# Fitting a minibinder to an Actinomycetes heme-binding protein

A phenylalanine sits in a surface loop of the target, a heme-binding protein from Actinomycetes. With several nearby leucines, its aromatic ring offers a hydrophobic patch to a helical minibinder of 87 residues.

Target: MSTSVTPLTSHDADLLVVAAHRAAETADVKVSVTVLDAGGHLLAFRRDDRAVLISGETSTRKAYTALQLDAPTADLVDAVRPGGPFHTLPTALDRPLLFIAGGVPLHRDGRLIGAIGVGGGAPEQDHQFARAAVEALG

Starting binder: GPERKREIAREILAGVDAALAERGDELTRVDRLRLKIVRVSMQNVADSPEQEPGVEINRRLLERVKEGGHEEAMEPLLELLDELAAA

Predicted complex (target, then binder):
């Protein structure tokens, strides 16, 4: 088992949550934000008091989907459409993935170390808030 | 051609199923699901060989499983995926 890359820490996860919420606040959008580590385990979560309740679940599923496929969920929408290579995937698993923009994988030194998911805004907004958080963490 | 694509997809399916059976306790939950996702697309190709095989996504999935200590099982699948892309 390699340990050459530093794992995503809980401190990093807190910073990501704050940054995503800050981006959403600037756009006057109420969101939930989820951060998972490379194993899919929760590191941090926060739902804005006024975010719709389902946003908590959707933010988590988007993070997990981005982690699972190591791609932004915005980039995966076409893969599951009719005629796409994974068109049967949305109903093929006991725990369905969520192919809606707002999930983004996290990398360090080219290695997948976790993922962030944002729910509660329009899908493109959620994606932009997740990207803003990743960029802020540097 | 279509029959060659079907053959390769079924070989990948068999390899995925073998890895799941033989390495189930060694695979993380995330990696086990990655293999099941590869299985979905390969089943689609086996059913309809004109179907786009999703090579980029499937390669990424197998590479992530390989990084988890499963190189011996994943390298033959990666080679088959390259053959499928060329067929």
């Amino acid at each position: 088992m390699s340990t050459s890359v530093t794992p995503l820490t809980s401190h990093d996860a807190d910073l990501l949550v704050v940054a995503a919420h800050r981006a959403a606040e600037t756009a006057d959008v109420k969101v939930s934000v989820t951060v998972l580590d490379a194993g899919g385990h929760l590191l941090a979560f926060r739902r804005d008091d006024r975010a719709v309740l389902i946003s908590g679940e959707t933010s988590t599923r988007k993070a997990y989907t981005a982690l699972q496929l190591d791609a932004p969920t915005a980039d995966l929408v076409d893969a599951v459409r009719p005629g796409g290579p994974f068109h049967t995937l949305p109903t093929a698993l006991d725990r369905p993935l969520l192919f809606i923009a707002g999930g983004v994988p996290l990398h360090r030194d080219g290695r997948l170390i976790g993922a962030i998911g944002v729910g509660g805004g329009a899908p493109e907004q959620d994606h932009q808030f997740a990207r803003a958080a990743v960029e802020a963490l540097g | 051609g279509p029959e060659r694509k079907r053959e390769i997809a079924r070989e990948i399916l068999a390899g995925v199923d073998a890895a799941l059976a033989e390495r189930g306790d060694e695979l993380t939950r995330v990696d086990r699901l990655r293999l099941k996702i590869v299985r979905v697309s390969m089943q689609n190709v086996a059913d309809s060989p004109e179907q786009e095989p999703g090579v980029e996504i499937n390669r990424r999935l197998l590479e992530r499983v390989k990084e988890g200590g499963h190189e011996e099982a994943m390298e033959p699948l990666l080679e088959l995926l390259d053959e499928l892309a060329a067929a």

That phenylalanine is Phe86, and the binder meets it with Ile37 and Ser41 from helix 2 and Ile57 from helix 3. All structures and outcomes here are computed, with nothing measured in a laboratory.

Each trial alters the template, meaning the best design so far, and mutations are carried forward only where stated. Mutated residues always belong to the binder, and the partners they touch belong to the target.

## 1. p.Asn44Ser

Asn44, on helix 2, hydrogen-bonds to the target's Thr88 and the backbone of Pro85. With serine here, the binder is predicted to bind far more weakly than the template. Ser44 holds no lasting contact, probably because it is too short to reach this loop.

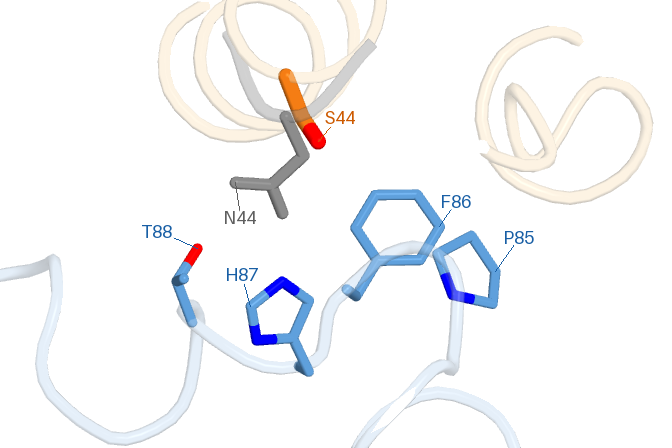
p.Asn44Ser, with the old side chain gray, the new one orange, and target Pro85, Phe86, His87 and Thr88 blue. These views use one predicted model apiece and draw its polar contacts as dashes; the text follows the consensus of the predictions, so the two can differ.

## 2. p.Thr28Ser

Thr28 lies in the loop before helix 2 and has no stable partner. Under this variant, interaction with the target is expected to be essentially unaffected. Serine also stays clear, so the lost methyl group seems to matter little.

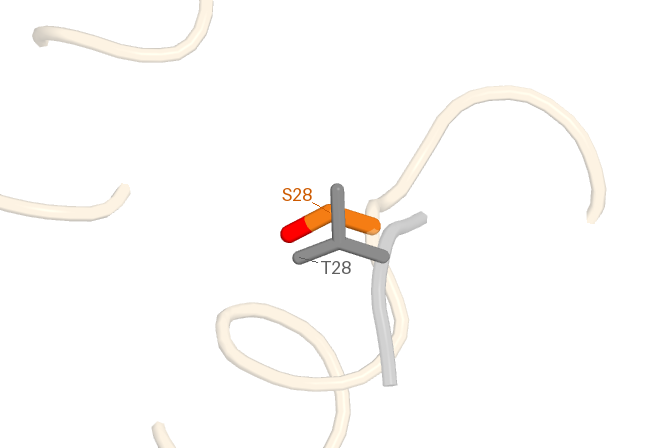
p.Thr28Ser, with no target residue near enough to draw.

## 3. p.Asn44Trp and p.Pro53Trp

Asn44 bonds to target Pro85 and Thr88, while loop residue Pro53 grazes Pro85. Judged against the template, the pair confers greatly diminished predicted binding. No reliable pose emerges. Two bulky rings may crowd the target loop, but their effects cannot be separated.

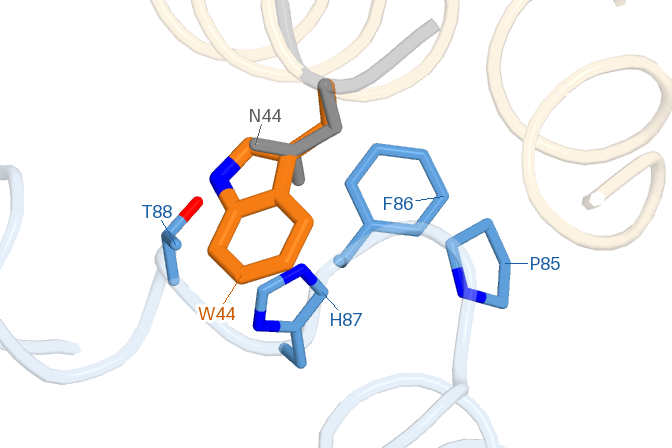
p.Asn44Trp laid onto the earlier design's pose, beside target Pro85 through Thr88.

## 4. p.Arg64Glu

Arg64, on helix 3, forms a salt bridge with target Asp70 and rests against Leu112. The glutamate variant is computed to bind far more weakly. Its placement is uncertain, but the charge reversal likely turns attraction to Asp70 into repulsion.

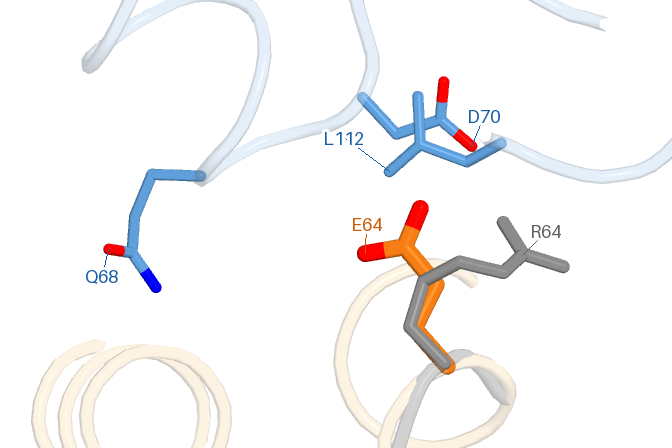
p.Arg64Glu laid onto the earlier design's pose, with target Gln68, Asp70 and Leu112.

## 5. p.Val30Met

Val30, early in helix 2, touches target Gly39 and hydrogen-bonds through its backbone to Gln68. With methionine, the predicted interaction is favoured, and this design becomes the template. Met30 keeps those contacts and also lies against Tyr64, Leu67 and Gln68. Its longer, flexible side chain appears to cover surface that valine cannot reach.

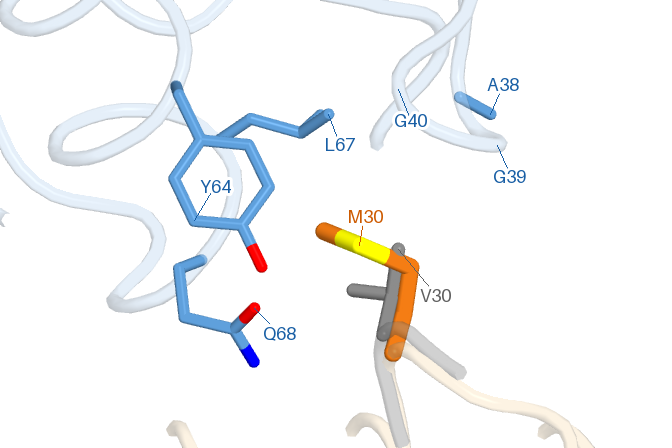
p.Val30Met among target Gly39, Tyr64, Leu67 and Gln68.

## 6. p.Arg60Trp

Arg60, on helix 3, hydrogen-bonds to the backbone of target Asp70. Relative to the template, tryptophan sharply diminishes modelled binding. The pose is unresolved, though a rigid ring plausibly cannot reproduce arginine's long polar reach.

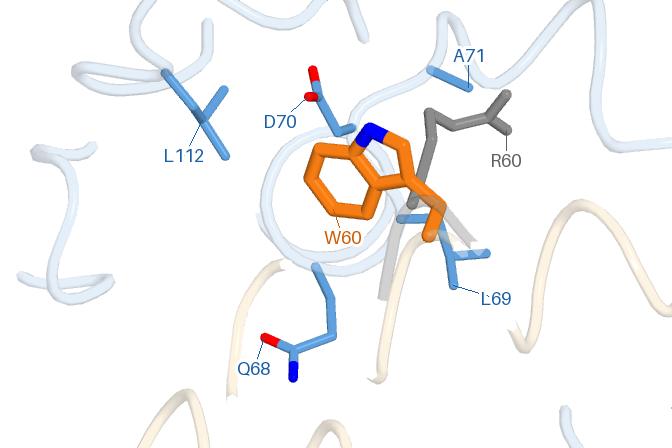
p.Arg60Trp near target Leu69, Asp70 and Ala71.

## 7. p.Leu33Ile, p.Glu52Asp, p.Pro53Ser and p.Leu61Ile

Leu33 on helix 2 contacts target Gln68 and Arg95, and Leu61 on helix 3 contacts Leu69. In the connecting loop, Glu52 leans on Pro85, which Pro53 only brushes. This binder is predicted to bind about as strongly as the template.

The replacements keep their partners except Arg95. Binder Gln51 gains contact with Gly83, while Gln68 loses its hydrogen bond with binder Met30 and its contact with Ile37. These mostly conservative changes may be minor or may offset one another.

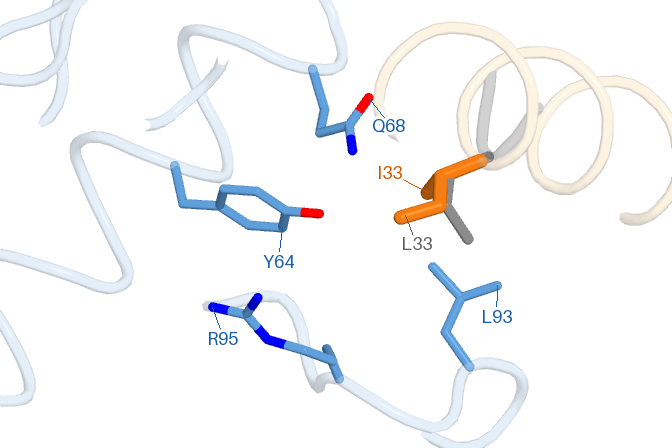
p.Leu33Ile with target Tyr64, Gln68, Leu93 and Arg95.

## 8. p.Met30Asp and p.Arg34Gly

Met30 covers the patch around target Tyr64, and Arg34, a helical turn away, hydrogen-bonds to the backbones of Leu67 and Gln68. Under this variant, interaction is expected to be strongly disfavoured. Asp30 only skims the surface and Gly34 has no lasting contact, although binder Arg64 takes up the backbone bonds. Lost packing and glycine's tendency to loosen helices could both contribute.

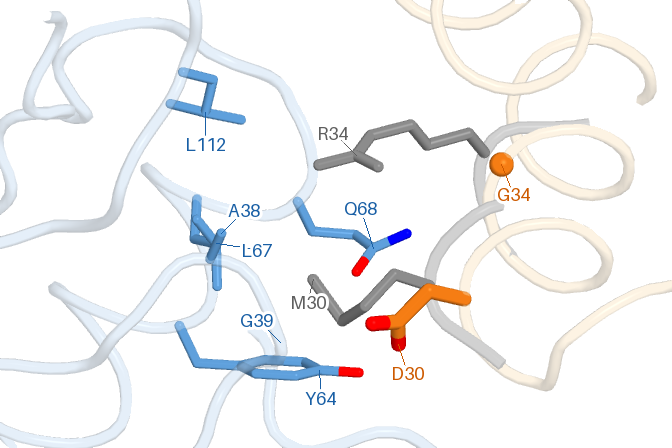
p.Met30Asp and p.Arg34Gly facing target Gly39, Tyr64, Leu67 and Gln68.

## 9. p.Met30Tyr, p.Arg34Glu, p.Asn58Val and p.Arg64Tyr

Met30 and Arg34 engage target Leu67 and Gln68, Arg64 pairs with Asp70, and Asn58 on helix 3 lightly touches Phe86. Judged against the template, the set confers much poorer predicted binding. No dependable pose results. Removing both arginines is a plausible cause, but no mutation is isolated.

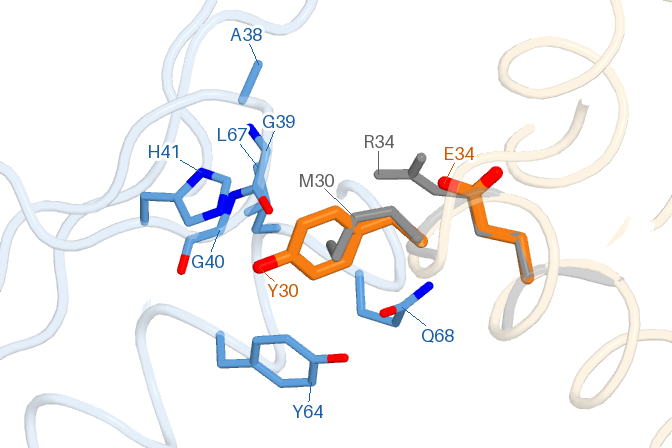
p.Met30Tyr and p.Arg34Glu laid onto the earlier design's pose, near target Gly39, Tyr64, Leu67 and Gln68.

## 10. p.Met30Tyr and p.Ile57Leu

Met30 lies against target Gly39, Tyr64, Leu67 and Gln68, and Ile57 against Leu76 and Phe86. This binder is computed to bind far more weakly than the template, and it cannot be placed with confidence. Tyrosine may be too rigid for position 30, though leucine's different branching could also matter.

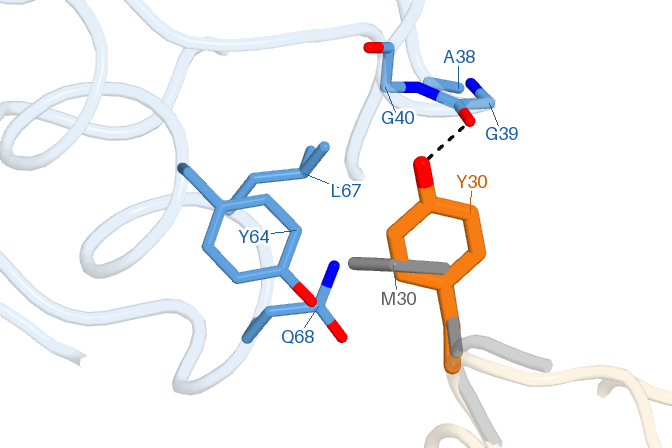
p.Met30Tyr beside target Gly39, Tyr64, Leu67 and Gln68.

## 11. p.Arg29His, p.Arg34Gln, p.Gln51Leu and p.Glu52Lys

On helix 2, Arg29 bonds to the target backbone at Gly39, close to the like-charged Arg95, and Arg34 does so at Leu67 and Gln68. Gln51 and Glu52 border the target's Pro85 loop. With all four mutations, the modelled interaction is heavily disfavoured.

His29, Gln34 and Lys52 make only glancing contacts, while Leu51 meets Gly83. Losing the arginines' hydrogen bonds may outweigh any relief from repulsion.

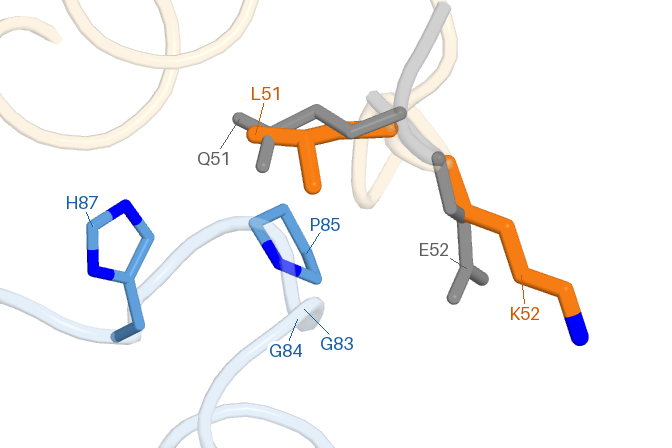
p.Gln51Leu and p.Glu52Lys with target Gly83, Gly84, Pro85 and His87.

## 12. p.Val40Thr and p.Arg64Glu

Val40, on helix 2, sits against target Thr88 and Leu89, while Arg64 pairs with Asp70. Compared with the template, these mutations greatly diminish predicted binding. Thr40 scarcely reaches its partners, and Glu64 puts a negative charge beside Asp70. This supports the repulsion inferred in trial 4 and leaves threonine's share unknown.

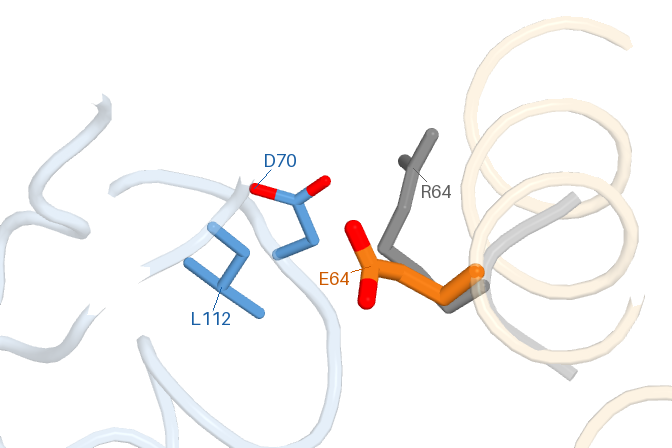
p.Arg64Glu beside target Asp70 and Leu112.

## 13. p.Leu33Tyr, p.Arg34Ser, p.Val40Ser and p.Asn44Asp

Along helix 2, Leu33 and Arg34 both meet target Gln68, while Val40 and Asn44 both meet Thr88. This binder is predicted to bind more weakly than the template.

Tyr33 gains broad contact, including Tyr64, Leu93 and Leu97, and bonds to the backbone of Arg95. Ser34 bonds to Gln68 and Asp44 to Thr88. However, Ser40 makes little contact, and binder Ile37 loses Phe86 and Leu93, so gains at the edge may come at the expense of central packing.

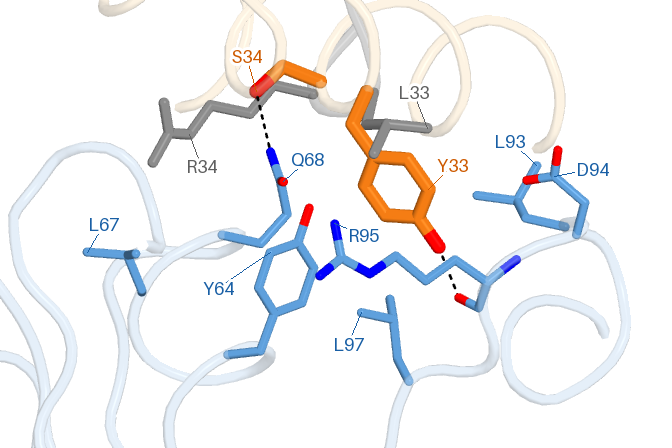
p.Leu33Tyr and p.Arg34Ser among target Tyr64, Gln68, Leu93, Arg95 and Leu97.

## 14. p.Asn44Asp and p.Leu62Phe

Asn44 bonds to target Pro85 and Thr88, whereas Leu62 on helix 3 has no regular partner. Under this variant, interaction is expected to be favoured, and both mutations enter the template.

Asp44 gives up the Pro85 bond but keeps the one to Thr88 and nestles against that residue, while binder Val40 gains Ala92. Phe62 stays off the interface. Aspartate may accept threonine's hydrogen bond better, or phenylalanine may adjust the binder's own packing.

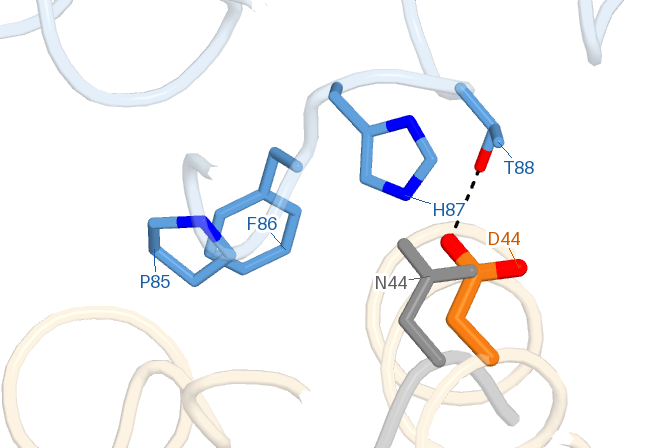
p.Asn44Asp with target Pro85, Phe86, His87 and Thr88.

## 15. p.Gln43Met

Gln43, on helix 2, makes no persistent contact with the target. Judged against the template, methionine confers much weaker computed binding. Met43 has no partner either, while binder Glu52 loses Pro85 and binder Asp44 gains His87. These small shifts do not explain so large a drop.

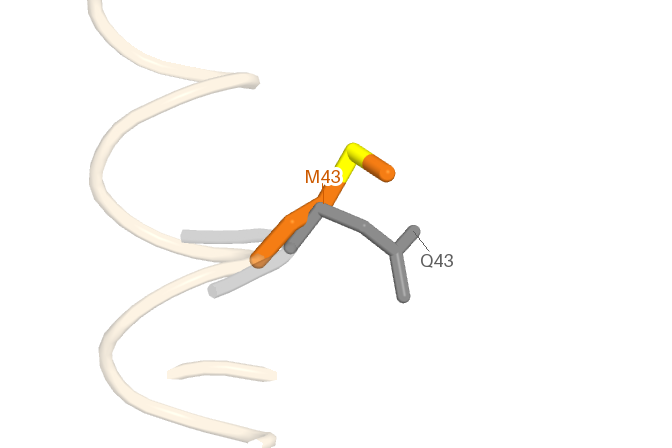
p.Gln43Met, with no target residue close enough to show.

## 16. p.Glu26Arg, p.Leu33Thr, p.Glu50Asp and p.Ile57Trp

Glu26 and Glu50 occupy loops without stable target partners. Leu33 touches Gln68 and Arg95, and Ile57 touches Leu76 and Phe86. This binder is predicted to bind more strongly, and it becomes the template.

Trp57 keeps isoleucine's partners and extends to Ala71 and Asp75, while Thr33 retains only Gln68. Arg26 and Asp50 remain unengaged. Binder Glu52 gains a salt bridge with Arg81, and binder Ser41 bonds to the backbone of Pro85, although some contacts with Gln68 and Leu69 disappear. The broad indole ring is an appealing explanation, but the credit belongs to the whole set.

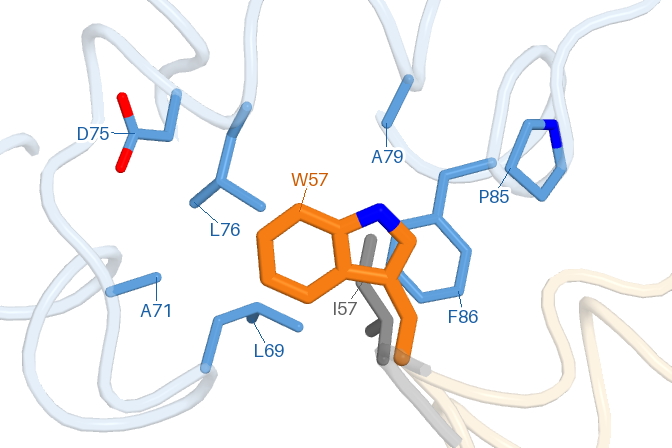
p.Ile57Trp among target Ala71, Asp75, Leu76 and Phe86.

## 17. p.Arg34Gln and p.Asp44Glu

Arg34 bonds to the target backbone at Leu67 and Gln68, and Asp44 bonds to Thr88. With this pair, the predicted interaction is strongly disfavoured. Gln34 still bonds to Gln68 and Glu44 to Thr88, but binder Met30 loses Tyr64 and binder Val40 loses Thr88. Altered side-chain lengths may preserve hydrogen bonding while disturbing the surrounding fit.

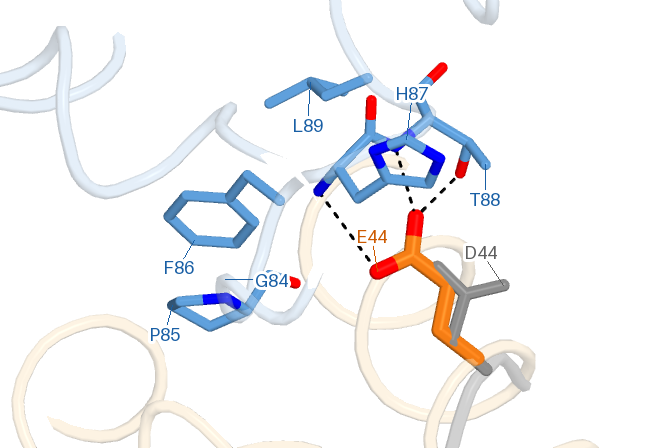
p.Asp44Glu beside target Pro85, His87, Thr88 and Leu89.

## 18. p.Glu52Trp

Glu52 forms a salt bridge with target Arg81 and lies against Gly84 and Pro85. Relative to the template, tryptophan confers greatly diminished modelled binding. Trp52 merely grazes Phe86, binder Ile37 loses that ring, and binder Ser41 loses its Pro85 bond. Added bulk apparently cannot replace the charge pair.

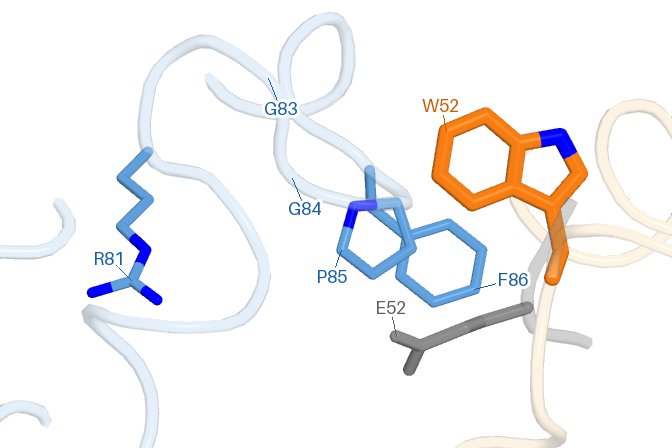
p.Glu52Trp near target Arg81, Gly84, Pro85 and Phe86.

## The resulting design

The best design is the template from trial 16. It carries p.Glu26Arg, p.Val30Met, p.Leu33Thr, p.Asn44Asp, p.Glu50Asp, p.Ile57Trp and p.Leu62Phe. Its interface is confidently modelled, and its predicted binding is far better than the starting binder's.

Final binder: GPERKREIAREILAGVDAALAERGDRLTRMDRTRLKIVRVSMQDVADSPDQEPGVEWNRRLFERVKEGGHEEAMEPLLELLDELAAA

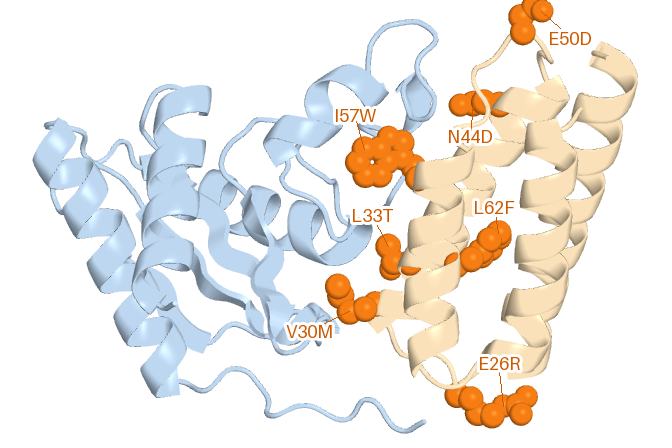
The final complex, with the target pale blue, the binder pale orange and side chains that differ from the start as orange spheres.

## What this target wants

The predictions favour hydrophobic cover around the target's Phe86 and neighbouring leucines, supplied by binder Ile37, Val40, Trp57 and Leu61. They also favour a flexible methionine at binder position 30, against target Tyr64 and Leu67. This is the only gain traced to a single mutation.

Around that packing, they favour polar side chains of suitable reach and charge. Binder arginines at 29, 34 and 60 bond to the target backbone, and Asp44, like the asparagine before it, bonds to target Thr88. Binder Arg64, Glu52 and Glu67 pair with target Asp70, Arg81 and Arg111, respectively.

The predictions argue against a negative charge at binder position 64, serine at 44, tryptophan at 52 or 60 and, for unclear reasons, methionine at 43. Replacing Met30 or Arg34 also looks risky, although that evidence comes entirely from combined mutations.